The starting design is a nanobody that sits along a strand of its target, a FecR family protein from Comamonadaceae.

Target sequence: MFFPTLGWRCLPVLLLLSCQAFAQSSTIGYVKTVGGDASLVLGSDTTAAVVGMPIQEGHILKTGNAGGLGVVLKDNTSLSLGSNSEMAVRDFLYLPGKDALKLELGLVRGTLYYISGVIAKLRPDAVAIKTPTGMIGVRGTQFLVLVDPEDAK

Starting nanobody: QVQLVESGGGSVQPGESLRLSCQASGRSFTSYFMAWYRQAPGKQRELVARIANEGTALYGDSAWGRFTISRDNTRNTVYLQMTSLNVEDTAVYYCNGQEIDPATLRVGNKYWGRGTQVTVSS

Backbone model:
């Protein structure tokens, strides 16, 4: 066992933690509004949505027949789901100083009101909304998307 | 009540272009998502394109890169510009309207036109 050099209290532990730190932070946004039946699904876990609840990459946002759900991502993207909606936040990468920008959404069904955040303002082509029938890129600062359940193949 | 009337169908040769129109009658055209669907013989009806009231478009895989949906809210009309047509585009094309409440984002009534035939043959 080598003696530590003076002033290097935790360097071996810090280096190990630094190498693995990227696995700890998965929070990409927060629930802003909740109406009626709304839930977040992560893996097999389903939780009723509550204002202030953290959003993680891989969360599925779901609303029931009278439900509504608004979320804000860390780049200020605003996502509002209408009733009978299901959407996944599949990718979120927001490192503008590193030119590392990506936002991928999967809208399985229902309605989405999208308001652009910083990712879309800096790089519109880094944003994609995937649906069962195709993909939508950013169109202006805000827009509506509808996916009819009958369109799924 | 909303009525939808398609026009502009016909017979063309492969590689040619065709523009479909759909005239909507009734109130609140700007409260509708408008769409084109198609049904080829022996196939299920499929989404070709959908357009929101503010002009955001969604395209099905078969239409991507070749077709353009647009709308004129002052004339209550939706269009489908089709280019580079091939024989697999032969189908009946249907206009569709899906009502949405802009305040709640709930979908309401759905309306269909009678369809217009598009035939692509050499």
């Amino acid at each position: 066992m080598f003696f530590p050099t003076l002033g290097w209290r935790c360097l071996p532990v810090l280096l190990l933690l630094s190498c693995q730190a990227f696995a700890q932070s998965s929070t990409i946004g927060y629930v802003k509004t909740v109406g009626g039946d709304a839930s977040l699904v992560l893996g097999s876990d389903t939780t009723a949505a509550v204002v202030g609840m953290p959003i993680q990459e891989g969360h599925i946002l779901k609303t029931g027949n009278a439900g509504g759900l608004g979320v804000v991502l860390k780049d200020n993207t605003s996502l509002s789901l209408g009733s009978n909606s299901e959407m996944a936040v599949r990718d979120f990468l927001y490192l503008p100083g590193k030119d590392a920008l990506k936002l991928e959404l999967g809208l399985v069904r229902g309605t989405l009101y999208y308001i652009s955040g910083v990712i879309a303002k800096l790089r519109p082509d880094a944003v994609a909304i995937k649906t069962p029938t195709g993909m939508i890129g950013v169109r202006g600062t805000q827009f509506l998307v509808l996916v009819d359940p009958e369109d799924a193949k | 009540q909303v009525q939808l009337v398609e026009s502009g169908g016909g017979s063309v040769q492969p590689g040619e272009s065709l523009r479909l129109s759909c005239q909507a009658s009734g109130r609140s055209f700007t409260s509708y998502f408008m769409a084109w669907y198609r049904q080829a013989p022996g196939k299920q009806r499929e989404l070709v394109a959908r357009i929101a009231n503010e002009g955001t478009a969604l395209y099905g895989d078969s239409a991507w890169g070749r077709f353009t949906i647009s709308r004129d809210n002052t004339r209550n009309t939706v269009y489908l510009q089709m280019t580079s047509l091939n024989v697999e585009d032969t189908a009946v094309y249907y206009c569709n309207g899906q009502e949405i409440d802009p305040a709640t984002l709930r979908v309401g009534n759905k309306y269909w036109g009678r369809g217009t035939q598009v035939t692509v043959s050499s």

Numbering is sequential along each chain, with no antibody scheme. All structures and outcomes come from computation, not from experiment.

The binder's Phe33 (CDR1) lies on target strand residues Leu144 to Leu146. In CDR2, Glu54 and Thr56 meet target Phe143, and Arg50 forms a salt bridge with target Asp151. In CDR3, Leu105 rests against target Ser80 and Tyr113, and Lys110 pairs with target Asp148 and Glu150.

## Design 1

Against the target, the p.Gln98Ile form is predicted to perform better than the start. This CDR3 position keeps its contact with target Leu146 and now reaches Asp148. A branched hydrocarbon probably suits the leucine better than a polar amide does. This becomes the current lead.

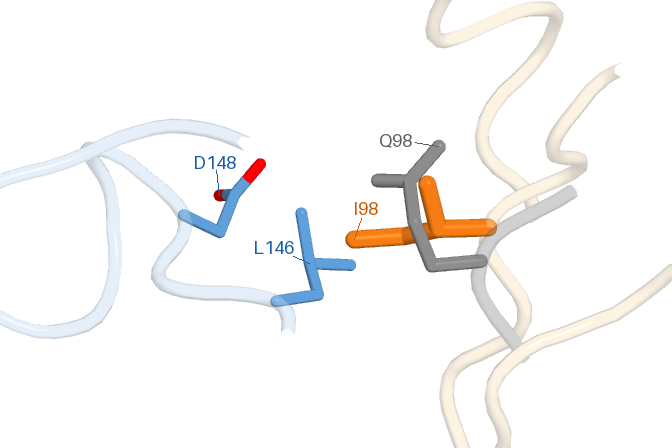
p.Gln98Ile near target Leu146 and Asp148, with the old side chain gray, the new one orange and target residues blue. These views use one predicted model apiece and draw its polar contacts as dashes; some don't hold up in repeat predictions, and the text doesn't count them.

## Design 2

CDR3 is altered by p.Ile98Met and p.Lys110Asn, and the predicted grip loosens greatly. Both positions lose target Asp148: methionine touches only Leu146, and neutral asparagine cannot form the salt bridge. Either loss could be responsible.

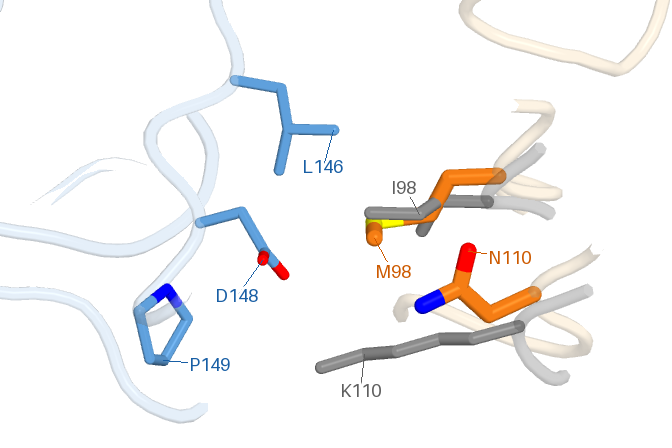
p.Ile98Met and p.Lys110Asn near target Leu146 and Asp148.

## Design 3

If p.Arg50Ser is introduced in CDR2, the computed verdict is impairment. Arginine packs on target Leu146, hydrogen-bonds to its backbone and pairs with Asp151. Short, uncharged serine instead bonds to the backbone of target Leu144, and the binder sits differently.

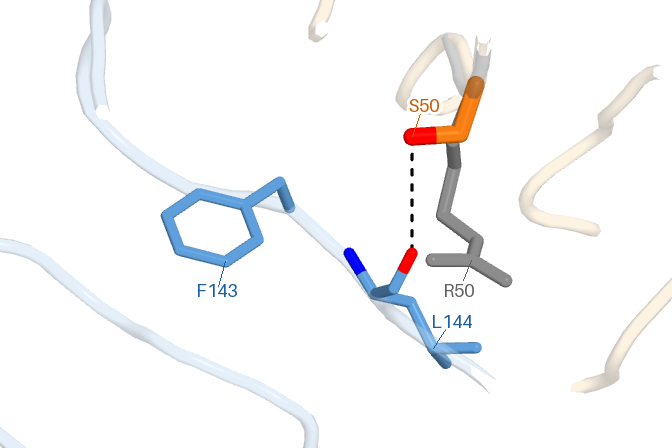
p.Arg50Ser near target Phe143 and Leu144, with the old binder laid onto the new pose.

## Design 4

Together, p.Phe33Leu, p.Gly55Arg, p.Ile98Val and p.Val107Thr seem to hurt predicted binding badly. The smaller binder residues Leu33 and Val98 lose target Val145 and Asp148, respectively, while Arg55 (CDR2) and Thr107 (CDR3) add no firm contact. Thinner packing is a plausible cause.

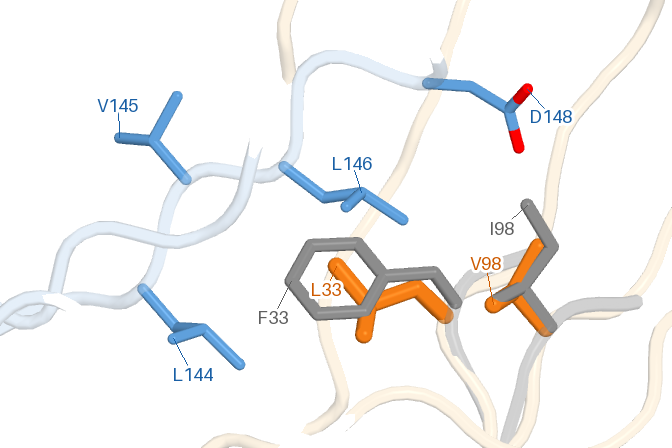
p.Phe33Leu and p.Ile98Val near target Leu144 to Leu146 and Asp148.

## Design 5

Once p.Ala57Trp and p.Lys110Arg are introduced, the nanobody becomes a tighter binder in the model. Where alanine only grazes target Ile136, the broad CDR2 tryptophan covers Met135 to Gly137 and makes a backbone hydrogen bond with Gly137. The binder's Tyr59 gains one with target Met135, and its Arg110 preserves the bridge to target Asp148. The mutations share the credit, and both enter the current lead.

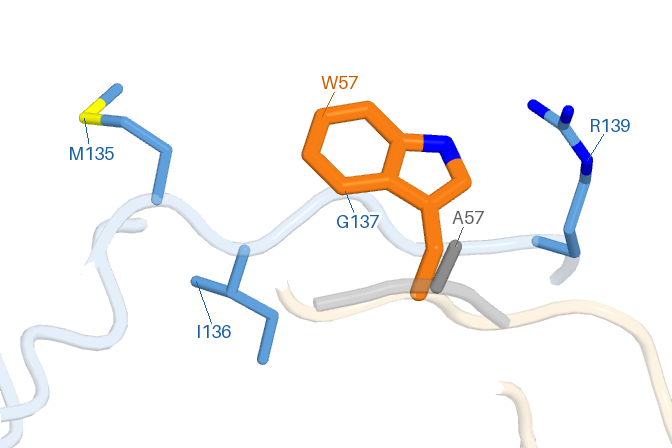
p.Ala57Trp near target Met135, Ile136 and Gly137.

## Design 6

The form carrying p.Thr56Tyr, p.Ile100Gln, p.Arg106Asn and p.Val107Asn is predicted to perform worse than the current lead. Tyrosine trades target Val138, Arg139 and Phe143 for Ile136 and Leu144 to Leu146, and binder Glu54 loses its hold. In CDR3, Gln100 largely gives up target Thr111, while the asparagines hydrogen-bond to target Ser83 and Thr111, apparently without compensating.

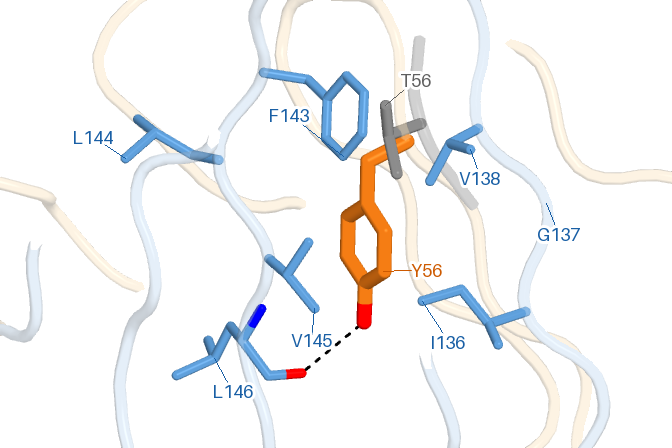
p.Thr56Tyr near target Ile136 and Phe143 to Leu146.

## Design 7

The binder is altered by p.Phe33Ile, p.Leu58Ser, p.Leu105Asn and p.Arg106Thr, and its modelled grip is far looser. No reliable placement emerges. Before mutation, binder Phe33 covers the target's Leu144 strand, Leu58 (CDR2) meets target Ile136, and Leu105 meets target Tyr113. Stripping hydrophobic surface from all three loops may be too much.

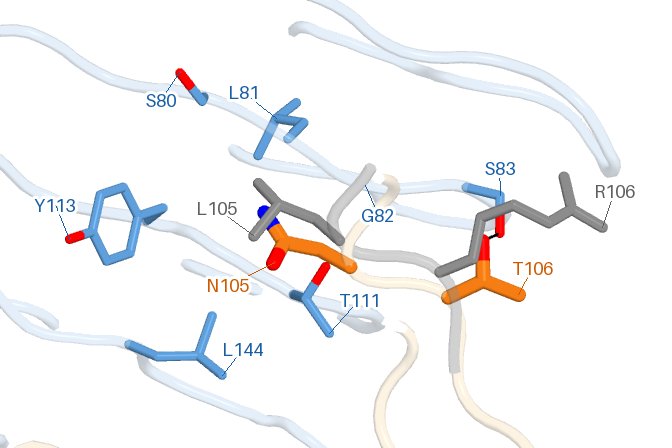
p.Leu105Asn and p.Arg106Thr near target Ser80, Thr111 and Tyr113.

## Design 8

With p.Thr56Phe alone, the prediction is severe impairment. Threonine packs against target Val138 and Phe143 and hydrogen-bonds to the Arg139 backbone. Phenylalanine merely brushes this region, and binder Glu54 loses target Phe143 and Leu144. The ring probably fits poorly here.

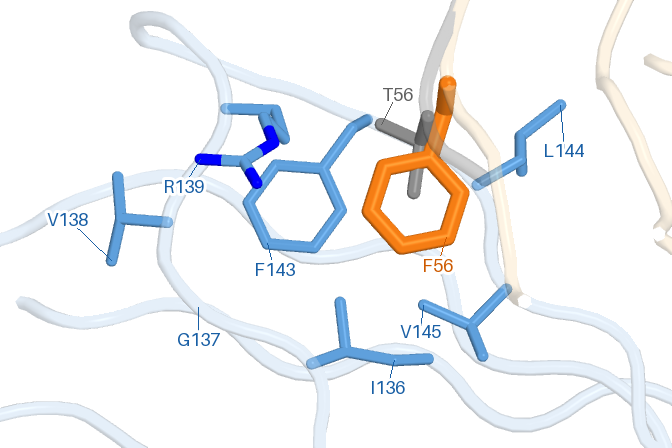
p.Thr56Phe near target Arg139, Phe143 and Leu144.

## Design 9

The p.Thr56Ile change also seems to hurt computed binding, though less. Isoleucine packs against target Arg139 and Phe143 but has no hydroxyl, and the hydrogen bond disappears. Binder Trp57 also loses target Met135 to Gly137. Small size and polarity may both favor threonine.

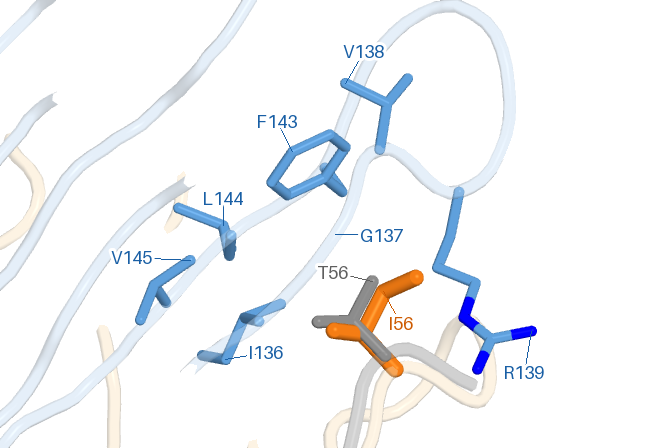
p.Thr56Ile near target Arg139 and Phe143.

## Design 10

Once p.Arg50Tyr is introduced, the nanobody is expected to be a much weaker binder, and the model cannot place it with confidence. A rigid, neutral ring presumably cannot replace arginine's flexible reach to target Leu146 and Asp151.

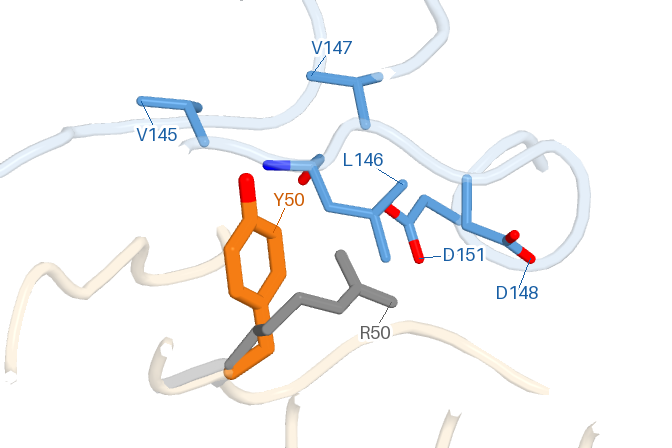
p.Arg50Tyr near target Leu146 and Asp151, with the variant laid onto the earlier design's pose.

## Design 11

The p.Tyr59Phe form is predicted to perform far worse than the current lead. This CDR2 residue loses only a hydroxyl and keeps its backbone bond with target Met135, so its own contacts do not explain the result. Nearby, binder Trp57 stops packing against target Met135 and Ile136.

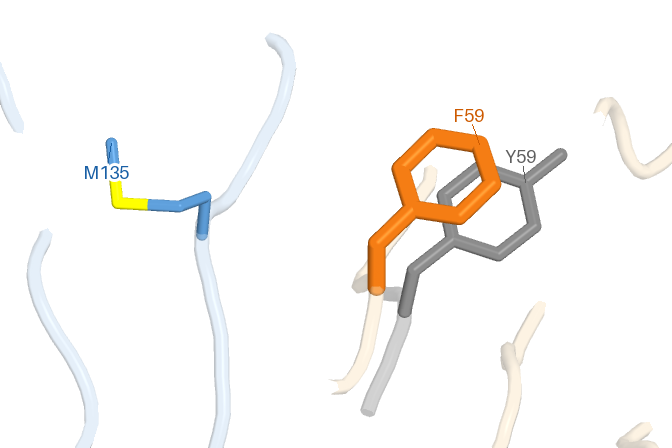
p.Tyr59Phe beside target Met135.

## Design 12

The binder is altered by p.Val107Thr, and its predicted grip stays about the same. Valine only skims target Ser83, Thr111 and Leu146, while the similarly sized threonine settles against Leu146. The current lead keeps valine. This result suggests that the threonine is not the main problem in design 4.

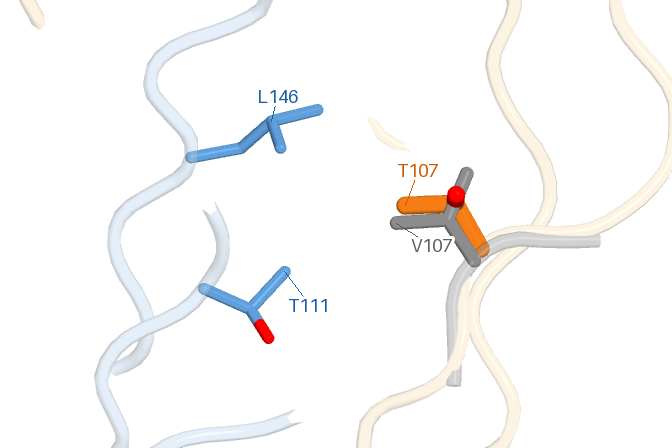
p.Val107Thr near target Thr111 and Leu146.

## Design 13

If p.Glu54Tyr and p.Gly55Met are introduced in CDR2, the modelled verdict is impairment. Glutamate lies against target Phe143 and hydrogen-bonds to the Leu144 backbone, whereas tyrosine finds no lasting contact. Methionine, like glycine, hardly reaches target Arg139, so the added bulk appears to offer nothing.

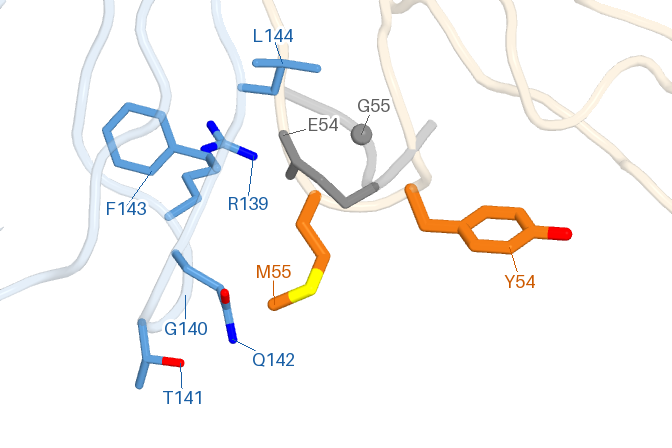
p.Glu54Tyr and p.Gly55Met near target Arg139, Phe143 and Leu144.

## Design 14

The p.Arg50Asn change seems to hurt predicted binding greatly. Like serine, asparagine bonds to the backbone of target Leu144 in a different pose, abandoning Leu146 and Asp151. Every replacement so far lacks arginine's charge and reach, and both may matter.

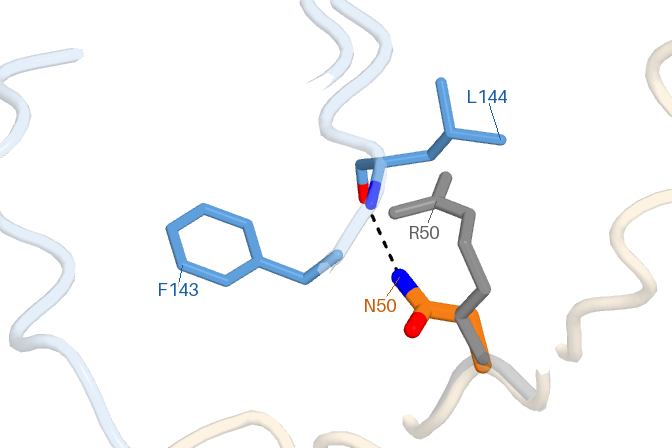
p.Arg50Asn near target Phe143 and Leu144, with the old binder laid onto the new pose.

## Design 15

With p.Thr56Ile and p.Trp57Ala, the nanobody becomes a much weaker binder by computation. Isoleucine again misses the hydrogen bond to target Arg139, and alanine leaves target Met135 to Gly137 uncovered. The drop exceeds that of design 9, suggesting that tryptophan helps in this background.

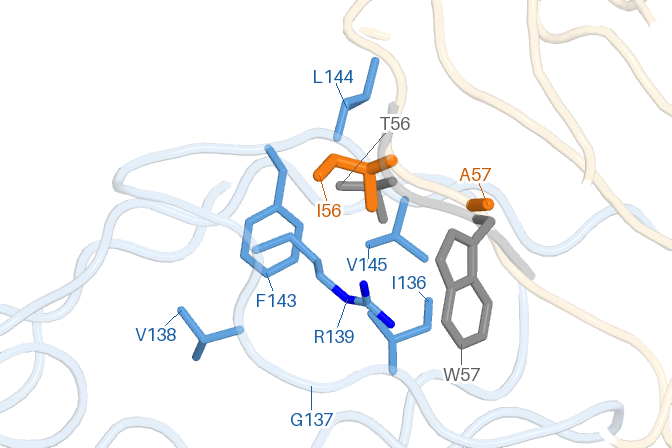
p.Thr56Ile and p.Trp57Ala near target Ile136, Gly137, Arg139 and Phe143.

## Design 16

Against the target, the p.Val107Phe form is predicted to perform far worse than the current lead. The ring reaches target Gly110, Thr111, Leu146, Asp148 and Pro149, but the binder's framework residues Tyr37, Arg45 and Leu47 lose contacts with target Glu150 or Asp151. Its bulk may disturb how the binder sits.

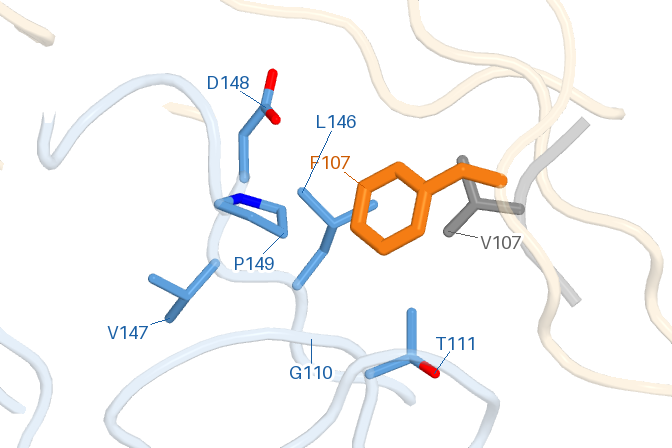
p.Val107Phe near target Thr111, Leu146, Asp148 and Pro149.

## Design 17

The binder is altered by p.Tyr32Met, p.Glu54Asp, p.Trp57Ala and p.Arg110Lys, and its computed grip loosens. Position 32 (CDR1) makes no stable contact either way, and lysine keeps the bridge to target Asp148. Likelier causes are the shorter aspartate, which loses the bond to target Leu144, and the alanine, which gives up target Met135 to Gly137.

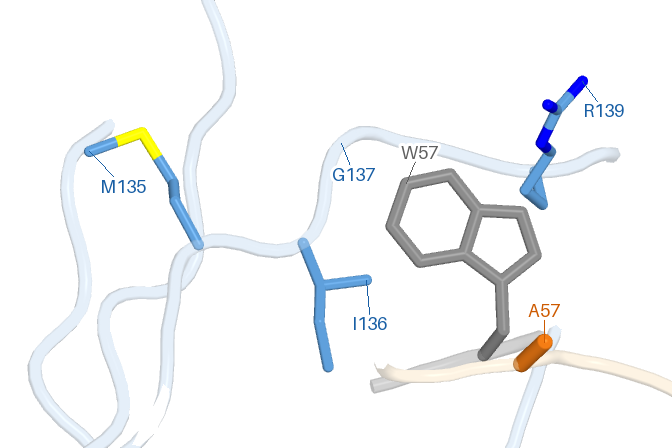
p.Trp57Ala near target Met135, Ile136 and Gly137.

## Design 18

If p.Trp57Ala, p.Asp101Asn, p.Pro102Phe and p.Val107Leu are introduced, the predicted verdict is improvement. Alanine again forfeits the tryptophan's contacts, and CDR3 position 101 stays off the target. However, binder Phe102 packs against target Leu144, where proline had no contact, and binder Leu107 firms up valine's faint touch on target Leu146. Better hydrophobic coverage of this strand plausibly outweighs the loss, although no mutation is tested alone. All four are carried forward.

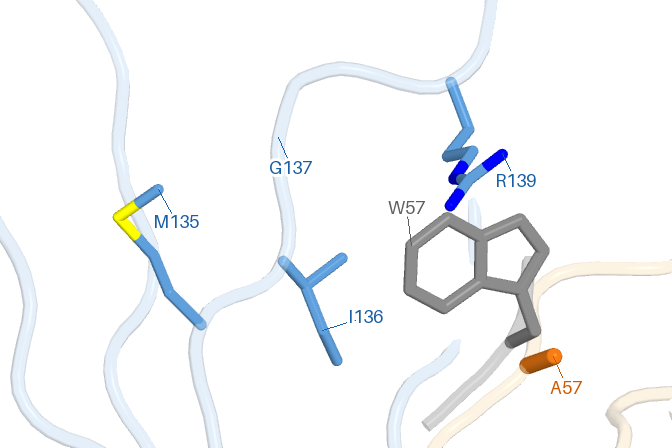
p.Trp57Ala in this design, near target Met135, Ile136 and Gly137.

## The final design and its target

Design 18 is the best overall, with a confidently modelled interface and far better predicted binding than the start. It carries p.Gln98Ile, p.Asp101Asn, p.Pro102Phe, p.Val107Leu and p.Lys110Arg.

Final nanobody: QVQLVESGGGSVQPGESLRLSCQASGRSFTSYFMAWYRQAPGKQRELVARIANEGTALYGDSAWGRFTISRDNTRNTVYLQMTSLNVEDTAVYYCNGIEINFATLRLGNRYWGRGTQVTVSS

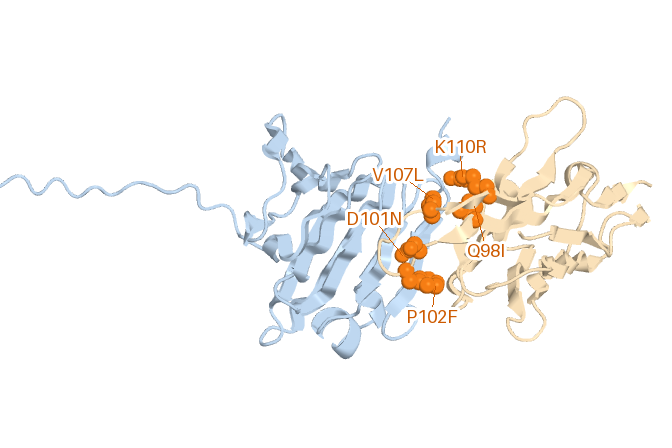
The final complex, with the target pale blue, the binder pale orange and side chains that differ from the start as orange spheres.

The predictions favor hydrophobic cover over target Leu144 to Leu146, supplied by the binder's Phe33, Ile98, Phe102 and Leu107, with its Leu58 and Leu105 on flanking strands. They also favor a positive side chain at binder position 110, facing target Asp148 and Glu150.

In CDR2, they favor glutamate at 54 to reach the target's Leu144 backbone, small polar threonine at 56 beside target Phe143, and tyrosine at 59. Arginine is preferred at 50, although in the final model it packs on target Leu146 without its earlier salt bridge. Tryptophan at 57 appears useful in some backgrounds but is dispensable.

The changes to avoid, by these predictions, are replacing binder Arg50, putting rings at 56 or 107, removing the Tyr59 hydroxyl, and shrinking several hydrophobic contact residues at once.